# Mutating a nanobody against ribosomal protein uL23

The target is large ribosomal subunit protein uL23 from unclassified Mycoplasmatales.

Target sequence: MIIQKPILSEKSKLIHQNNNNVYSFYVLPSANKYQIKDALQKMFQVKIKKIRTSRQKPVLQKTKYLQKLPGKIYTKPSKKAFIELSSGQKLPNIFQE

Starting nanobody, numbered sequentially along the chain: QVQLVESGGSLVQPGGSLRLSCAASGRTSSIYFIGWFRQAPGKEREFVAAILWGGNITNYADSAKGRFTLSRDNTKNTVYLQMNSLKPDDTAVYYCAAQTNLYYPGVAEGYDYWGQGTQVTVSS

Predicted starting complex, target first:
């Protein structure tokens, strides 16, 4: 599924507070901007004015204090989408908090 | 931990109207979409309409557009399906369903909580 879940981090809350029609989602890493835009517009029956994506590379996870492991643990690859809805459109609070 | 109770199903004549209700309880704050599905005897379950919980965004199947209206009572945690101009082909068990993990609203497999169903019969 192209749209995976909303991003509800403290950073995403600050972005939304400054631009109250901007929302963030985790999306399928292989999906392009046009696929993501189409999926969101169909899912929520909204018009997206702007879309930006950011791909996060796997990152080595930190271990607990003083623990040294013979192997490394990486985060999963992910992609974030940041959308700006056309004026007069909003999503319910579950998508921002 | 969402519970859904449908009501309002009955026998009506063709051209008649009927309002179905779906009362949600439990952890309703975790709901994304509430959807209506129907299943006629010998047929697969079919999407009817869905509403984004906490908002007014609605999605309708082509068979429902122009005849059915989905609405929500913010104070009662209840979703209503107003069905007008009913046809014999609308005869089915109507199910209310809730989605607590975001998925496409018209896909039954995206809904993890289901009501017991309410029978709607359109017949002379």
């Amino acid at each position: 599924m192209i749209i995976q879940k909303p991003i509800l981090s403290e950073k995403s809350k600050l972005i939304h507070q400054n631009n109250n029609n901007v929302y963030s989602f985790y999306v399928l890493p292989s999906a392009n901007k046009y696929q993501i835009k189409d999926a969101l517009q169909k899912m929520f029956q909204v018009k997206i004015k702007k879309i930006r994506t950011s791909r996060q590379k796997p990152v080595l996870q930190k271990t607990k204090y003083l623990q040294k492991l013979p192997g490394k643990i990486y985060t999963k690859p992910s992609k974030k989408a940041f959308i700006e809805l056309s004026s007069g459109q909003k999503l319910p609070n579950i998508f921002q908090e | 931990q969402v519970q859904l109770v449908e009501s309002g199903g009955s026998l009506v004549q063709p051209g008649g109207s009927l309002r179905l209700s779906c009362a949600a309880s439990g952890r309703t704050s975790s709901i994304y979409f509430i959807g209506w599905f129907r299943q006629a005897p010998g047929k697969e379950r079919e999407f009817v309409a869905a509403i984004l919980w906490g908002g007014n965004i609605t999605n309708y199947a082509d068979s429902a557009k122009g005849r059915f209206t989905l609405s929500r009572d913010n104070t009662k945690n209840t979703v209503y399906l107003q069905m007008n101009s009913l046809k014999p082909d609308d005869t089915a068990v109507y199910y209310c369903a809730a989605q607590t993990n975001l998925y496409y609203p018209g896909v039954a497999e995206g809904y993890d909580y289901w009501g017991q169903g309410t029978q709607v019969t359109v017949s002379s």

All structures and outcomes here are computed predictions, and no affinity has been measured.

## 1. S30R/T58A/Y103A

In predicted binding, is S30R/T58A/Y103A an improvement or a regression over the starting design?

Result: An improvement, and all three mutations carry forward. In CDR2, Ala58 makes a backbone hydrogen bond to the target's Gln45, which threonine only brushed. In CDR3, Tyr103 lay against the target's Met1, whereas alanine just grazes Met1 and Met43. Arg30 in CDR1 stays as marginal to the target's Ile94 as serine was. The new bond may help, but no mutation can be credited separately.

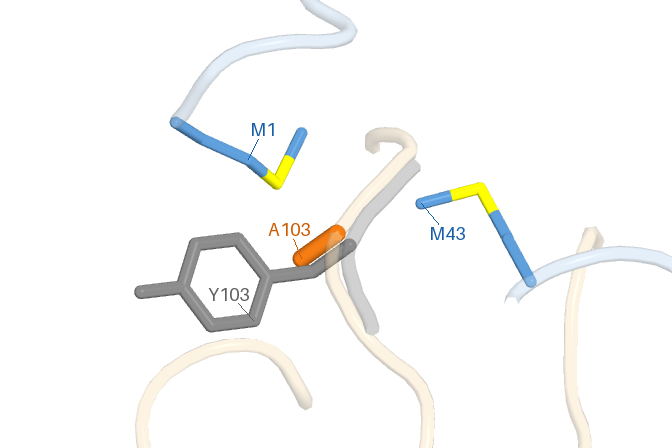
Y103A, with the old side chain in gray, the new one in orange and the target's Met1 and Met43 in blue. Only one of the repeated predictions is pictured each time, with dashes for its possible hydrogen bonds; the text goes by what most predictions agree on, which may be fewer bonds.

## 2. G55M

Going by predicted binding, is G55M something I'd regret ordering?

Result: Probably; it fares far worse than the best design so far. Gly55 in CDR2 only skims the target's Pro92, and with methionine the nanobody has no reliable modelled placement. Glycine permits backbone shapes that other residues resist, which may matter in this version of the loop, but the contacts give no explanation.

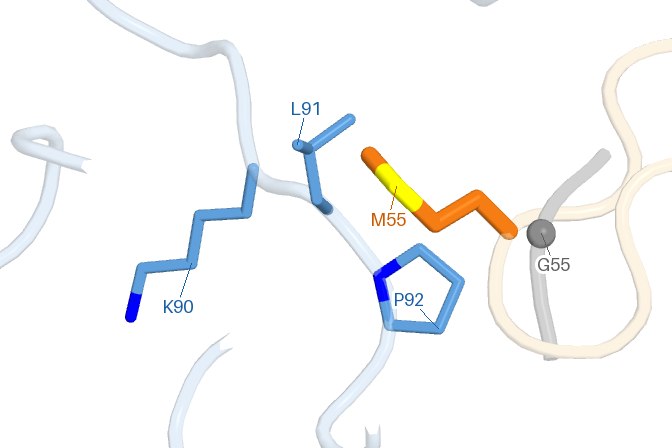
G55M overlaid on the earlier design's pose, near the target's Lys90, Leu91 and Pro92.

## 3. R30G/F33L/L102I

For predicted binding, is R30G/F33L/L102I an upgrade or a downgrade?

Result: A steep downgrade, with no dependable binding arrangement. Arg30 is peripheral, but Phe33 in CDR1 and Leu102 in CDR3 both rest on the target's helical Met43 and Phe44, and Leu102 also reaches Phe95. Both replacements are hydrophobic, so shape may be the problem: leucine lacks the flat ring, and isoleucine branches closer to the backbone.

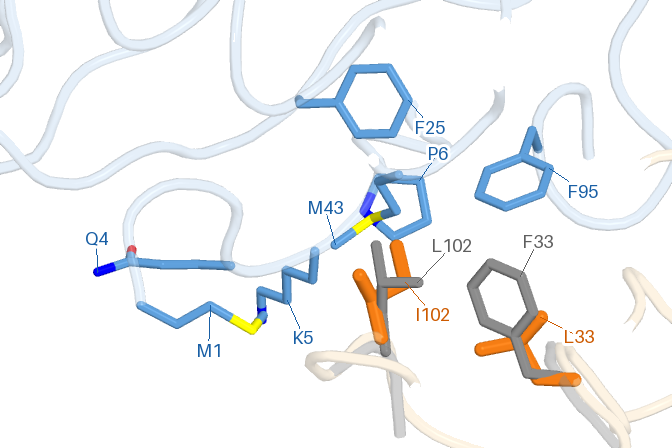
L102I and F33L overlaid on the earlier pose, near target residues including Pro6, Met43 and Phe95.

## 4. I31L/Y32R/L102F

On predicted binding, would you keep I31L/Y32R/L102F or drop it?

Result: Drop it; binding is expected to suffer badly, and no clear pose emerges. In CDR1, Ile31 only grazes the target's Ile94, while Tyr32 lies against Pro6, Ile94 and Phe95. Arginine would bring charge to that nonpolar patch, and phenylalanine might crowd the space Leu102 fills. Either could be responsible.

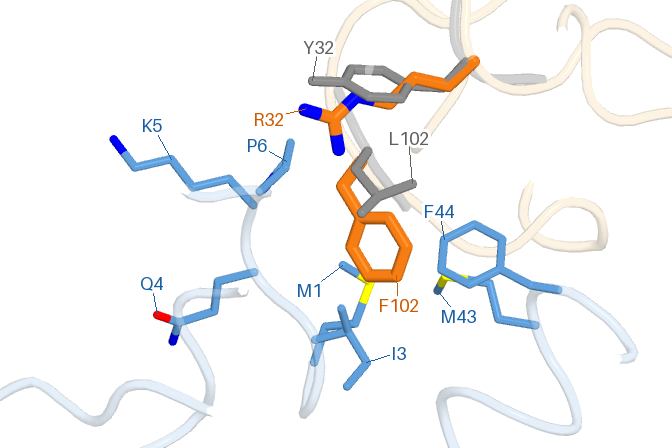
L102F and Y32R overlaid on the earlier pose, near target residues including Pro6, Met43 and Phe44.

## 5. G55N/A58T/Y104P

Would G55N/A58T/Y104P be expected to make this nanobody worse at binding or better?

Result: Much worse, with its position on the target left uncertain. Tyr104 in CDR3 covers the target's Met1 and Met43 and hydrogen-bonds to the Ile2 backbone. Proline has little reach and constrains the loop. The design also gives up flexible Gly55 and the Ala58 that bonded to the target's Gln45, so the blame cannot be assigned.

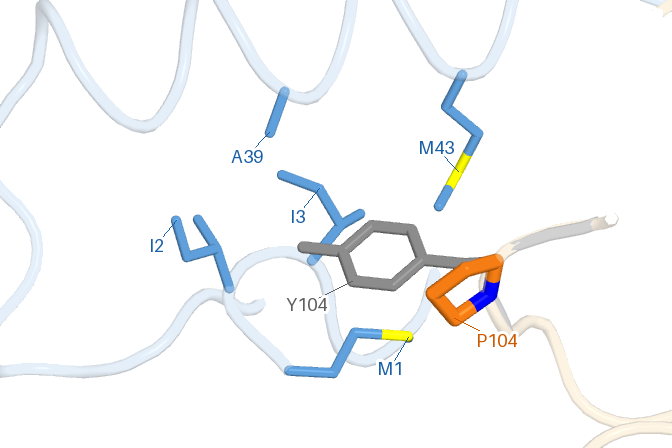
Y104P overlaid on the earlier pose, near the target's Met1, Ile2 and Met43.

## 6. Y32N

In modelled binding, is Y32N an improvement or a regression over the best design so far?

Result: A severe regression. Replacing Tyr32 alone is enough to leave the complex without a convincing pose. Its ring spans the target's Pro6, Ile94 and Phe95, and a short, polar asparagine probably cannot cover that hydrophobic surface.

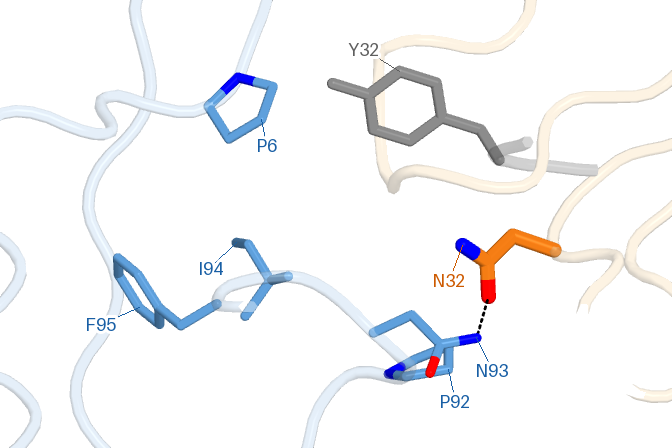
Y32N beside the target's Pro6, Ile94 and Phe95.

## 7. I57N

Judging by the binding prediction, would I regret ordering I57N?

Result: No, predicted binding improves, and this becomes the best design so far. Ile57 in CDR2 leans on the target's Gln45, whereas asparagine hydrogen-bonds to the backbone of Phe44. Where the target's helix gives way to a loop, an amide that pairs with exposed backbone seems more useful than a hydrocarbon side chain.

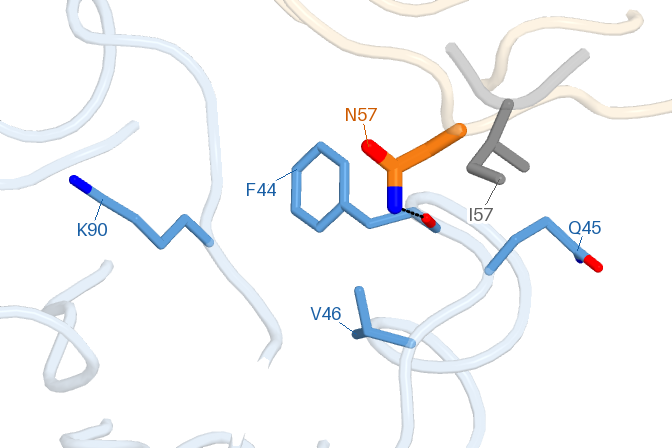
I57N beside the target's Phe44, Gln45 and Val46.

## 8. N101R

For computed binding to the target, is N101R an upgrade or a downgrade?

Result: Neither; it is a sideways move and is not adopted. Position 101 in CDR3 makes no lasting contact with the target as either asparagine or arginine, which probably explains why the added length and charge matter so little.

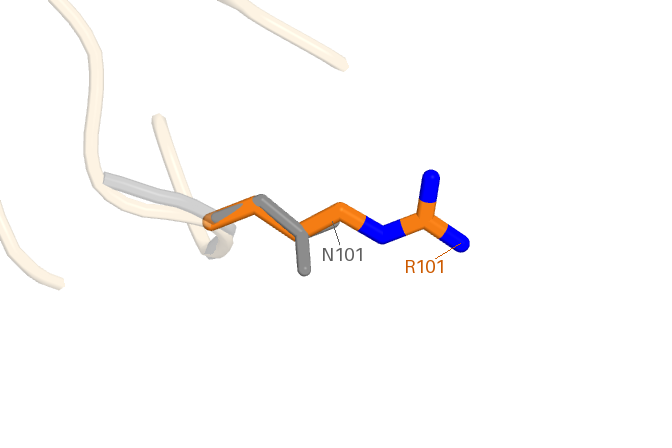
N101R, with no target residue close enough to be drawn.

## 9. Y104R

Given its predicted binding, would you keep Y104R or drop it?

Result: Drop it; predicted binding falls sharply. Tyrosine's packing against the target's Met1 and Met43 and its hydrogen bond to the Ile2 backbone give way to a glancing contact with Met43. Arginine thus offers little in exchange, and its positive charge may be unwelcome near the target's Lys42 and amino terminus.

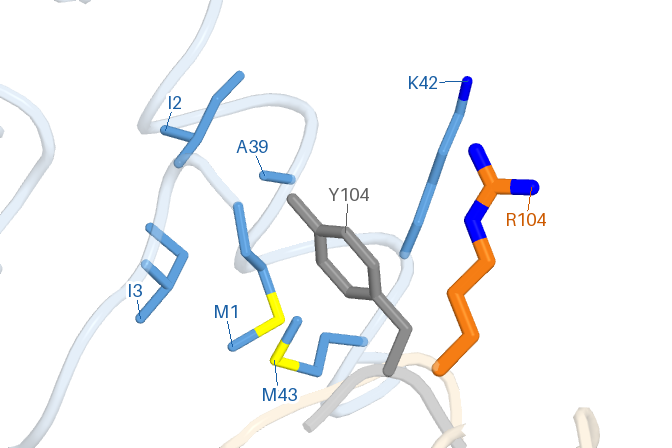
Y104R near the target's Met1, Ile2, Lys42 and Met43.

## 10. F33Y/W53L/Y104P

Hypothetically, would F33Y/W53L/Y104P make predicted binding worse or better?

Result: Far worse, and the pose is unresolved. Tyrosine adds a hydroxyl where Phe33 meets the target's nonpolar Met43 and Phe44. Leucine replaces a CDR2 tryptophan that only skims the target's Pro92. Pro104 removes the tyrosine that gripped the target's first residues, as in design 5, but neither design tests proline alone.

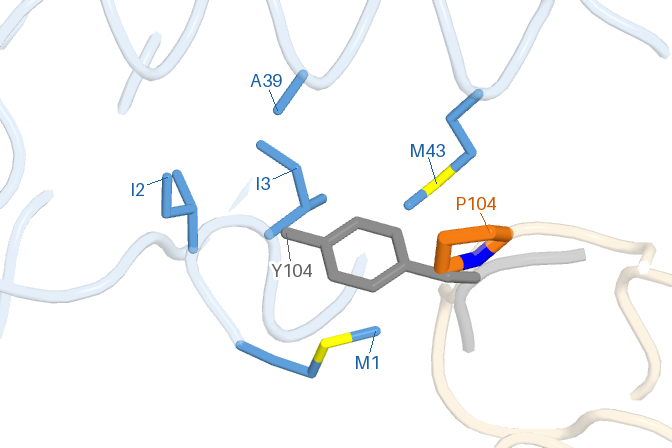
Y104P near the target's Met1, Ile2 and Met43.

## 11. G55M/N101R/Y104E

In predicted binding, is G55M/N101R/Y104E an improvement or a regression over the best design so far?

Result: An improvement, and all three mutations carry forward. Met55 extends over the target's Lys90 and Pro92, and Asn57 gains a hydrogen bond to the target's Gln45 backbone. Arg101 still has no stable partner. Glu104 keeps contact with the target's Met1 but loses tyrosine's hold on Met43 and Ile2; its negative charge may suit a spot where arginine fared poorly.

G55M alone did badly in design 2, so its effect seems to depend on its surroundings, which now include Asn57. The gain belongs to the combination.

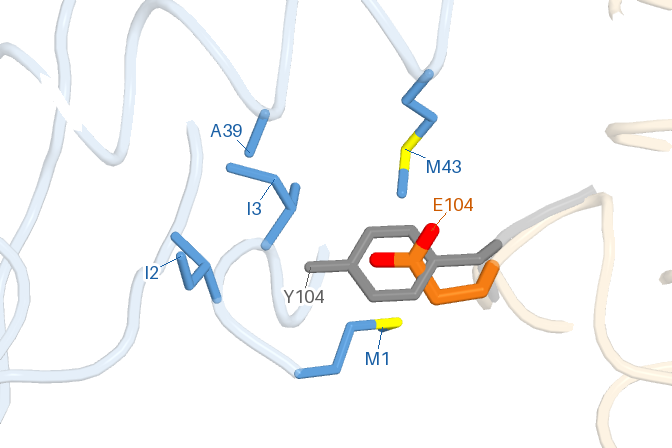
Y104E near the target's Met1, Ile2 and Met43.

## 12. L52V/W53K/E104F

Is L52V/W53K/E104F something I'd regret ordering, going by modelled binding?

Result: Probably; it is predicted to bind far less well. Leu52 in CDR2 bridges the target's Phe44, Pro92 and Phe95, but the shorter valine misses Phe95. Met55 also slips off the target's Lys90, while Lys53 only brushes Pro92, as tryptophan did. Phe104 adds the target's Ala39 and Met43 to its Met1 contact, yet that wider packing does not rescue a design whose CDR2 appears loosened.

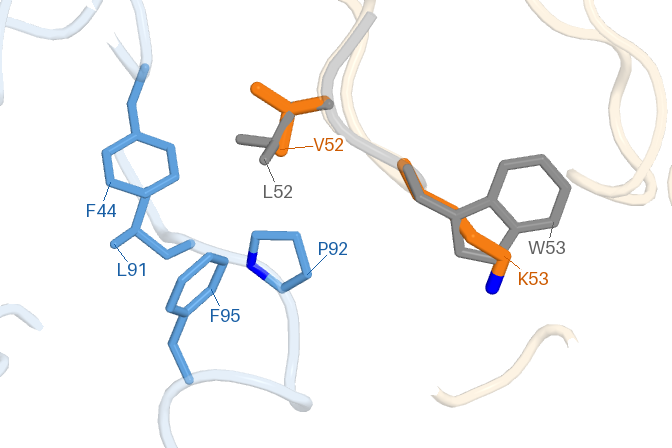
L52V and W53K near the target's Phe44, Pro92 and Phe95.

## 13. Y32R

For predicted binding to the target, is Y32R an upgrade or a downgrade?

Result: A large downgrade. Arginine keeps tyrosine's contact with the target's Ile94 but loses Pro6 and Phe95. CDR2 is affected too: Met55 leaves the target's Lys90, and Asn57 loses its bond to the Phe44 backbone. Together with Y32N, this suggests that the aromatic ring helps seat the whole nanobody.

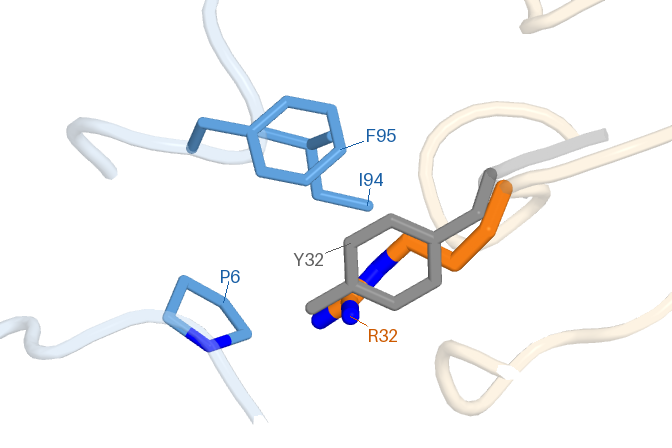
Y32R beside the target's Pro6, Ile94 and Phe95.

## 14. F33Y/L52F/W53L

On computed binding, would you keep F33Y/L52F/W53L or drop it?

Result: Drop it; predicted binding is much poorer, and no trustworthy pose remains. Phe33 and Leu52 both touch the target's Phe44, so enlarging them together may overfill the interface. F33Y and W53L, which removes a ring at the edge of the target's Pro92, also appeared together in design 10, and their effects remain entangled.

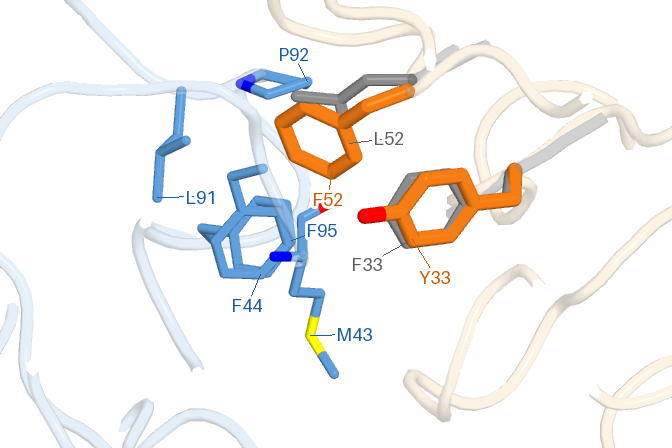
L52F and F33Y overlaid on the earlier pose, near the target's Met43, Phe44, Pro92 and Phe95.

## 15. M55G/N57I/A103Y

Would M55G/N57I/A103Y be expected to make this nanobody worse at binding or better?

Result: Much worse. All three mutations restore starting residues. Gly55 loses the target's Lys90 and only skims Pro92, while Ile57 rests on Gln45 without asparagine's bonds to the Phe44 and Gln45 backbone. Asn59 also loses its bond to the target's Met43 backbone. Tyr103 returns to the target's Met1 as Glu104 leaves it, and Ala58 regains its bond to Gln45. The weakened CDR2 network is a plausible cause, consistent with design 7.

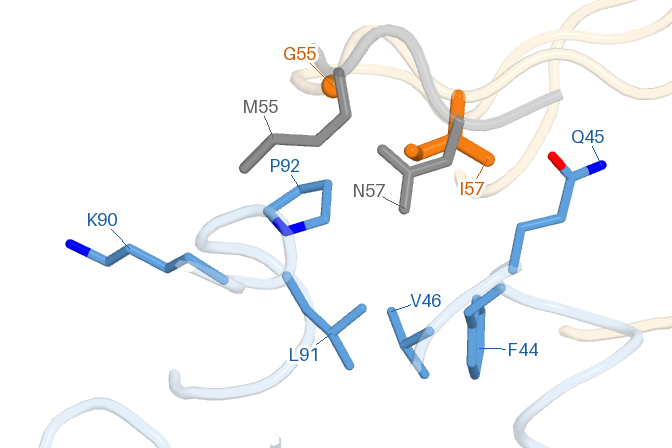
N57I and M55G near the target's Phe44, Gln45, Lys90 and Pro92.

## 16. F33P

In modelled binding, is F33P an improvement or a regression over the best design so far?

Result: A major regression, with no settled placement on the target. Proline removes the ring that lies against the target's Met43 and Phe44, and it also removes a backbone hydrogen-bond donor. Lost packing, a distorted CDR1 or both could account for the drop.

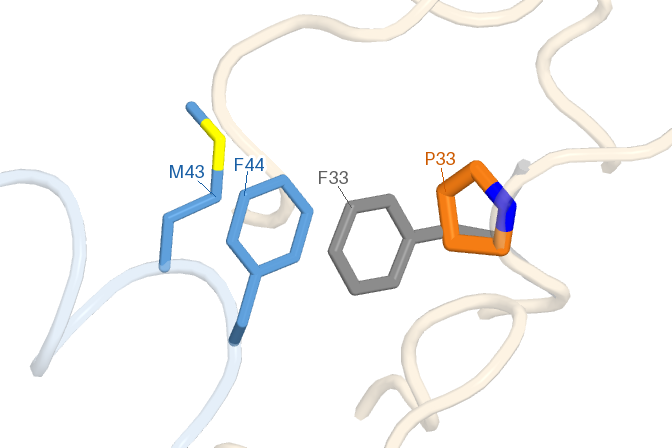
F33P overlaid on the earlier pose, beside the target's Met43 and Phe44.

## 17. L102M

Going by predicted binding, would I regret ordering L102M?

Result: Probably; it fares worse. Methionine keeps leucine's contacts with the target's Met43, Phe44 and Phe95 and reaches on to Ile3, Lys5, Pro6 and Phe25, so the contacts alone do not explain the decline. Compact, branched leucine may simply fit better than a longer, more flexible chain.

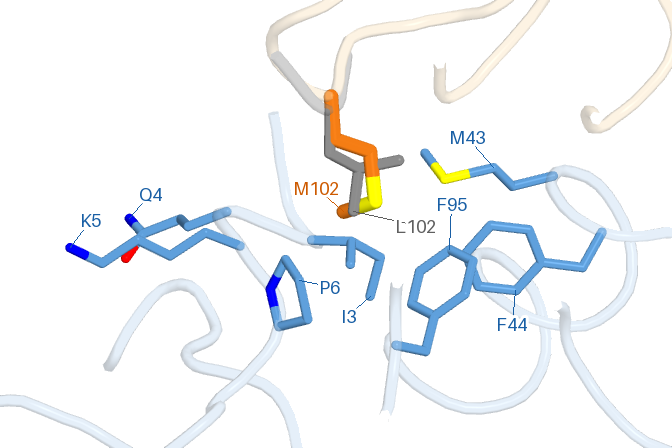
L102M among target residues including Ile3, Pro6, Met43, Phe44 and Phe95.

## 18. Y32K/F33H/L52K

For computed binding, is Y32K/F33H/L52K an upgrade or a downgrade?

Result: A heavy downgrade, and no credible pose is found. Tyr32, Phe33 and Leu52 together cover the target's Pro6, Met43, Phe44, Pro92, Ile94 and Phe95. Two lysines and a histidine would bury charged or polar groups against this nonpolar surface, probably at a high cost in lost hydration.

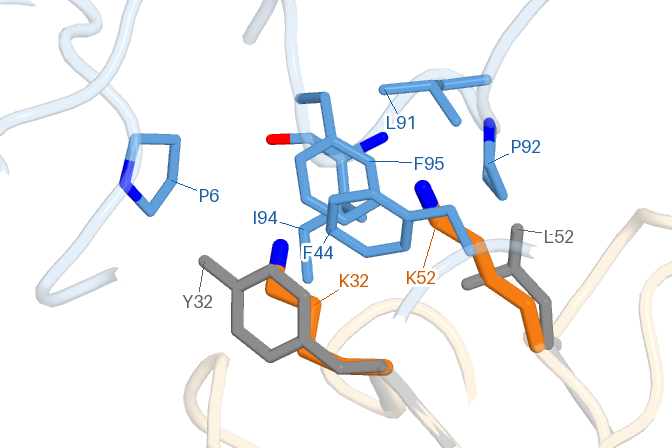
L52K and Y32K overlaid on the earlier pose, near the target's Pro6, Phe44, Ile94 and Phe95.

## 19. S29I/M55V/A58L

Given its predicted binding, would you keep S29I/M55V/A58L or drop it?

Result: Drop it; binding is expected to suffer greatly. Val55 retains the target's Pro92 but falls short of Lys90, and Leu58 only brushes Gln45, as alanine did. In CDR1, Ile29 loses serine's faint contact with the target's Ile94, though Arg30 settles against it. Asn57 loses its bond to the target's Gln45 backbone, and Asn59 loses both its Met43 backbone bond and its packing on Gln45. CDR2 seems to have shifted, but no single mutation can be blamed.

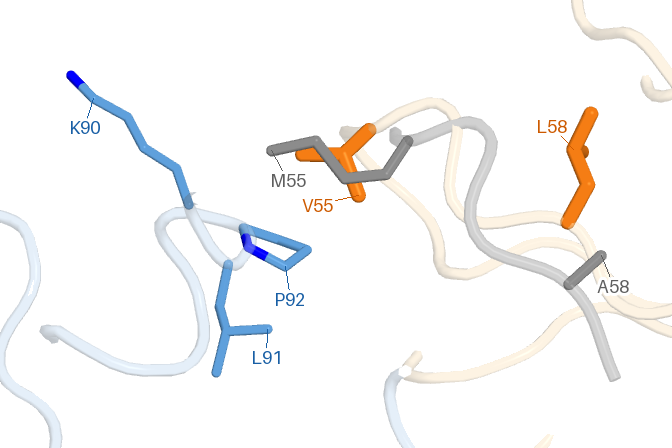
M55V and A58L, with the target's Lys90, Leu91 and Pro92.

## What the predictions favor

The best design overall is design 11, which carries S30R/G55M/I57N/T58A/N101R/Y103A/Y104E. It is predicted to bind far better than the start, though its modelled interface is only moderately certain.

Final sequence: QVQLVESGGSLVQPGGSLRLSCAASGRTSRIYFIGWFRQAPGKEREFVAAILWGMNNANYADSAKGRFTLSRDNTKNTVYLQMNSLKPDDTAVYYCAAQTRLAEPGVAEGYDYWGQGTQVTVSS

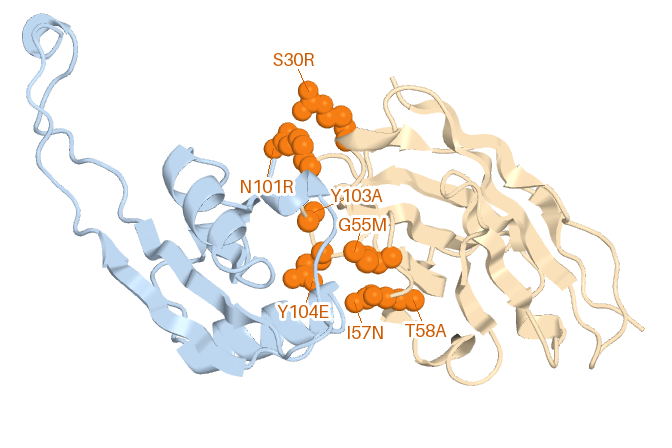
The final complex, with the target in pale blue, the nanobody in pale orange and the side chains that differ from the start as orange spheres.

The predictions favor a closely fitted hydrophobic core. On the nanobody, that means aromatic Tyr32 against the target's Pro6, Ile94 and Phe95, and Phe33 against Met43 and Phe44. Leu52 and Leu102 each bridge the target's Phe44 and Phe95. The evidence is most direct at 32, 33 and 102, since position 52 changes only alongside other mutations.

Beside that core, they favor amides at 57 and 59 that hydrogen-bond to the target's Met43–Gln45 stretch. In the final combination, a long side chain at 55 reaches the target's Lys90 and Pro92, Glu104 meets Met1, and Pro105 rests on Met43. Position 101 accepts either asparagine or arginine.

The predictions argue against charged or small polar residues at 32, proline at 33, arginine at 104 and resizing the core leucines. They also caution against assuming that extra contacts help, or that a mutation behaves the same way in every design.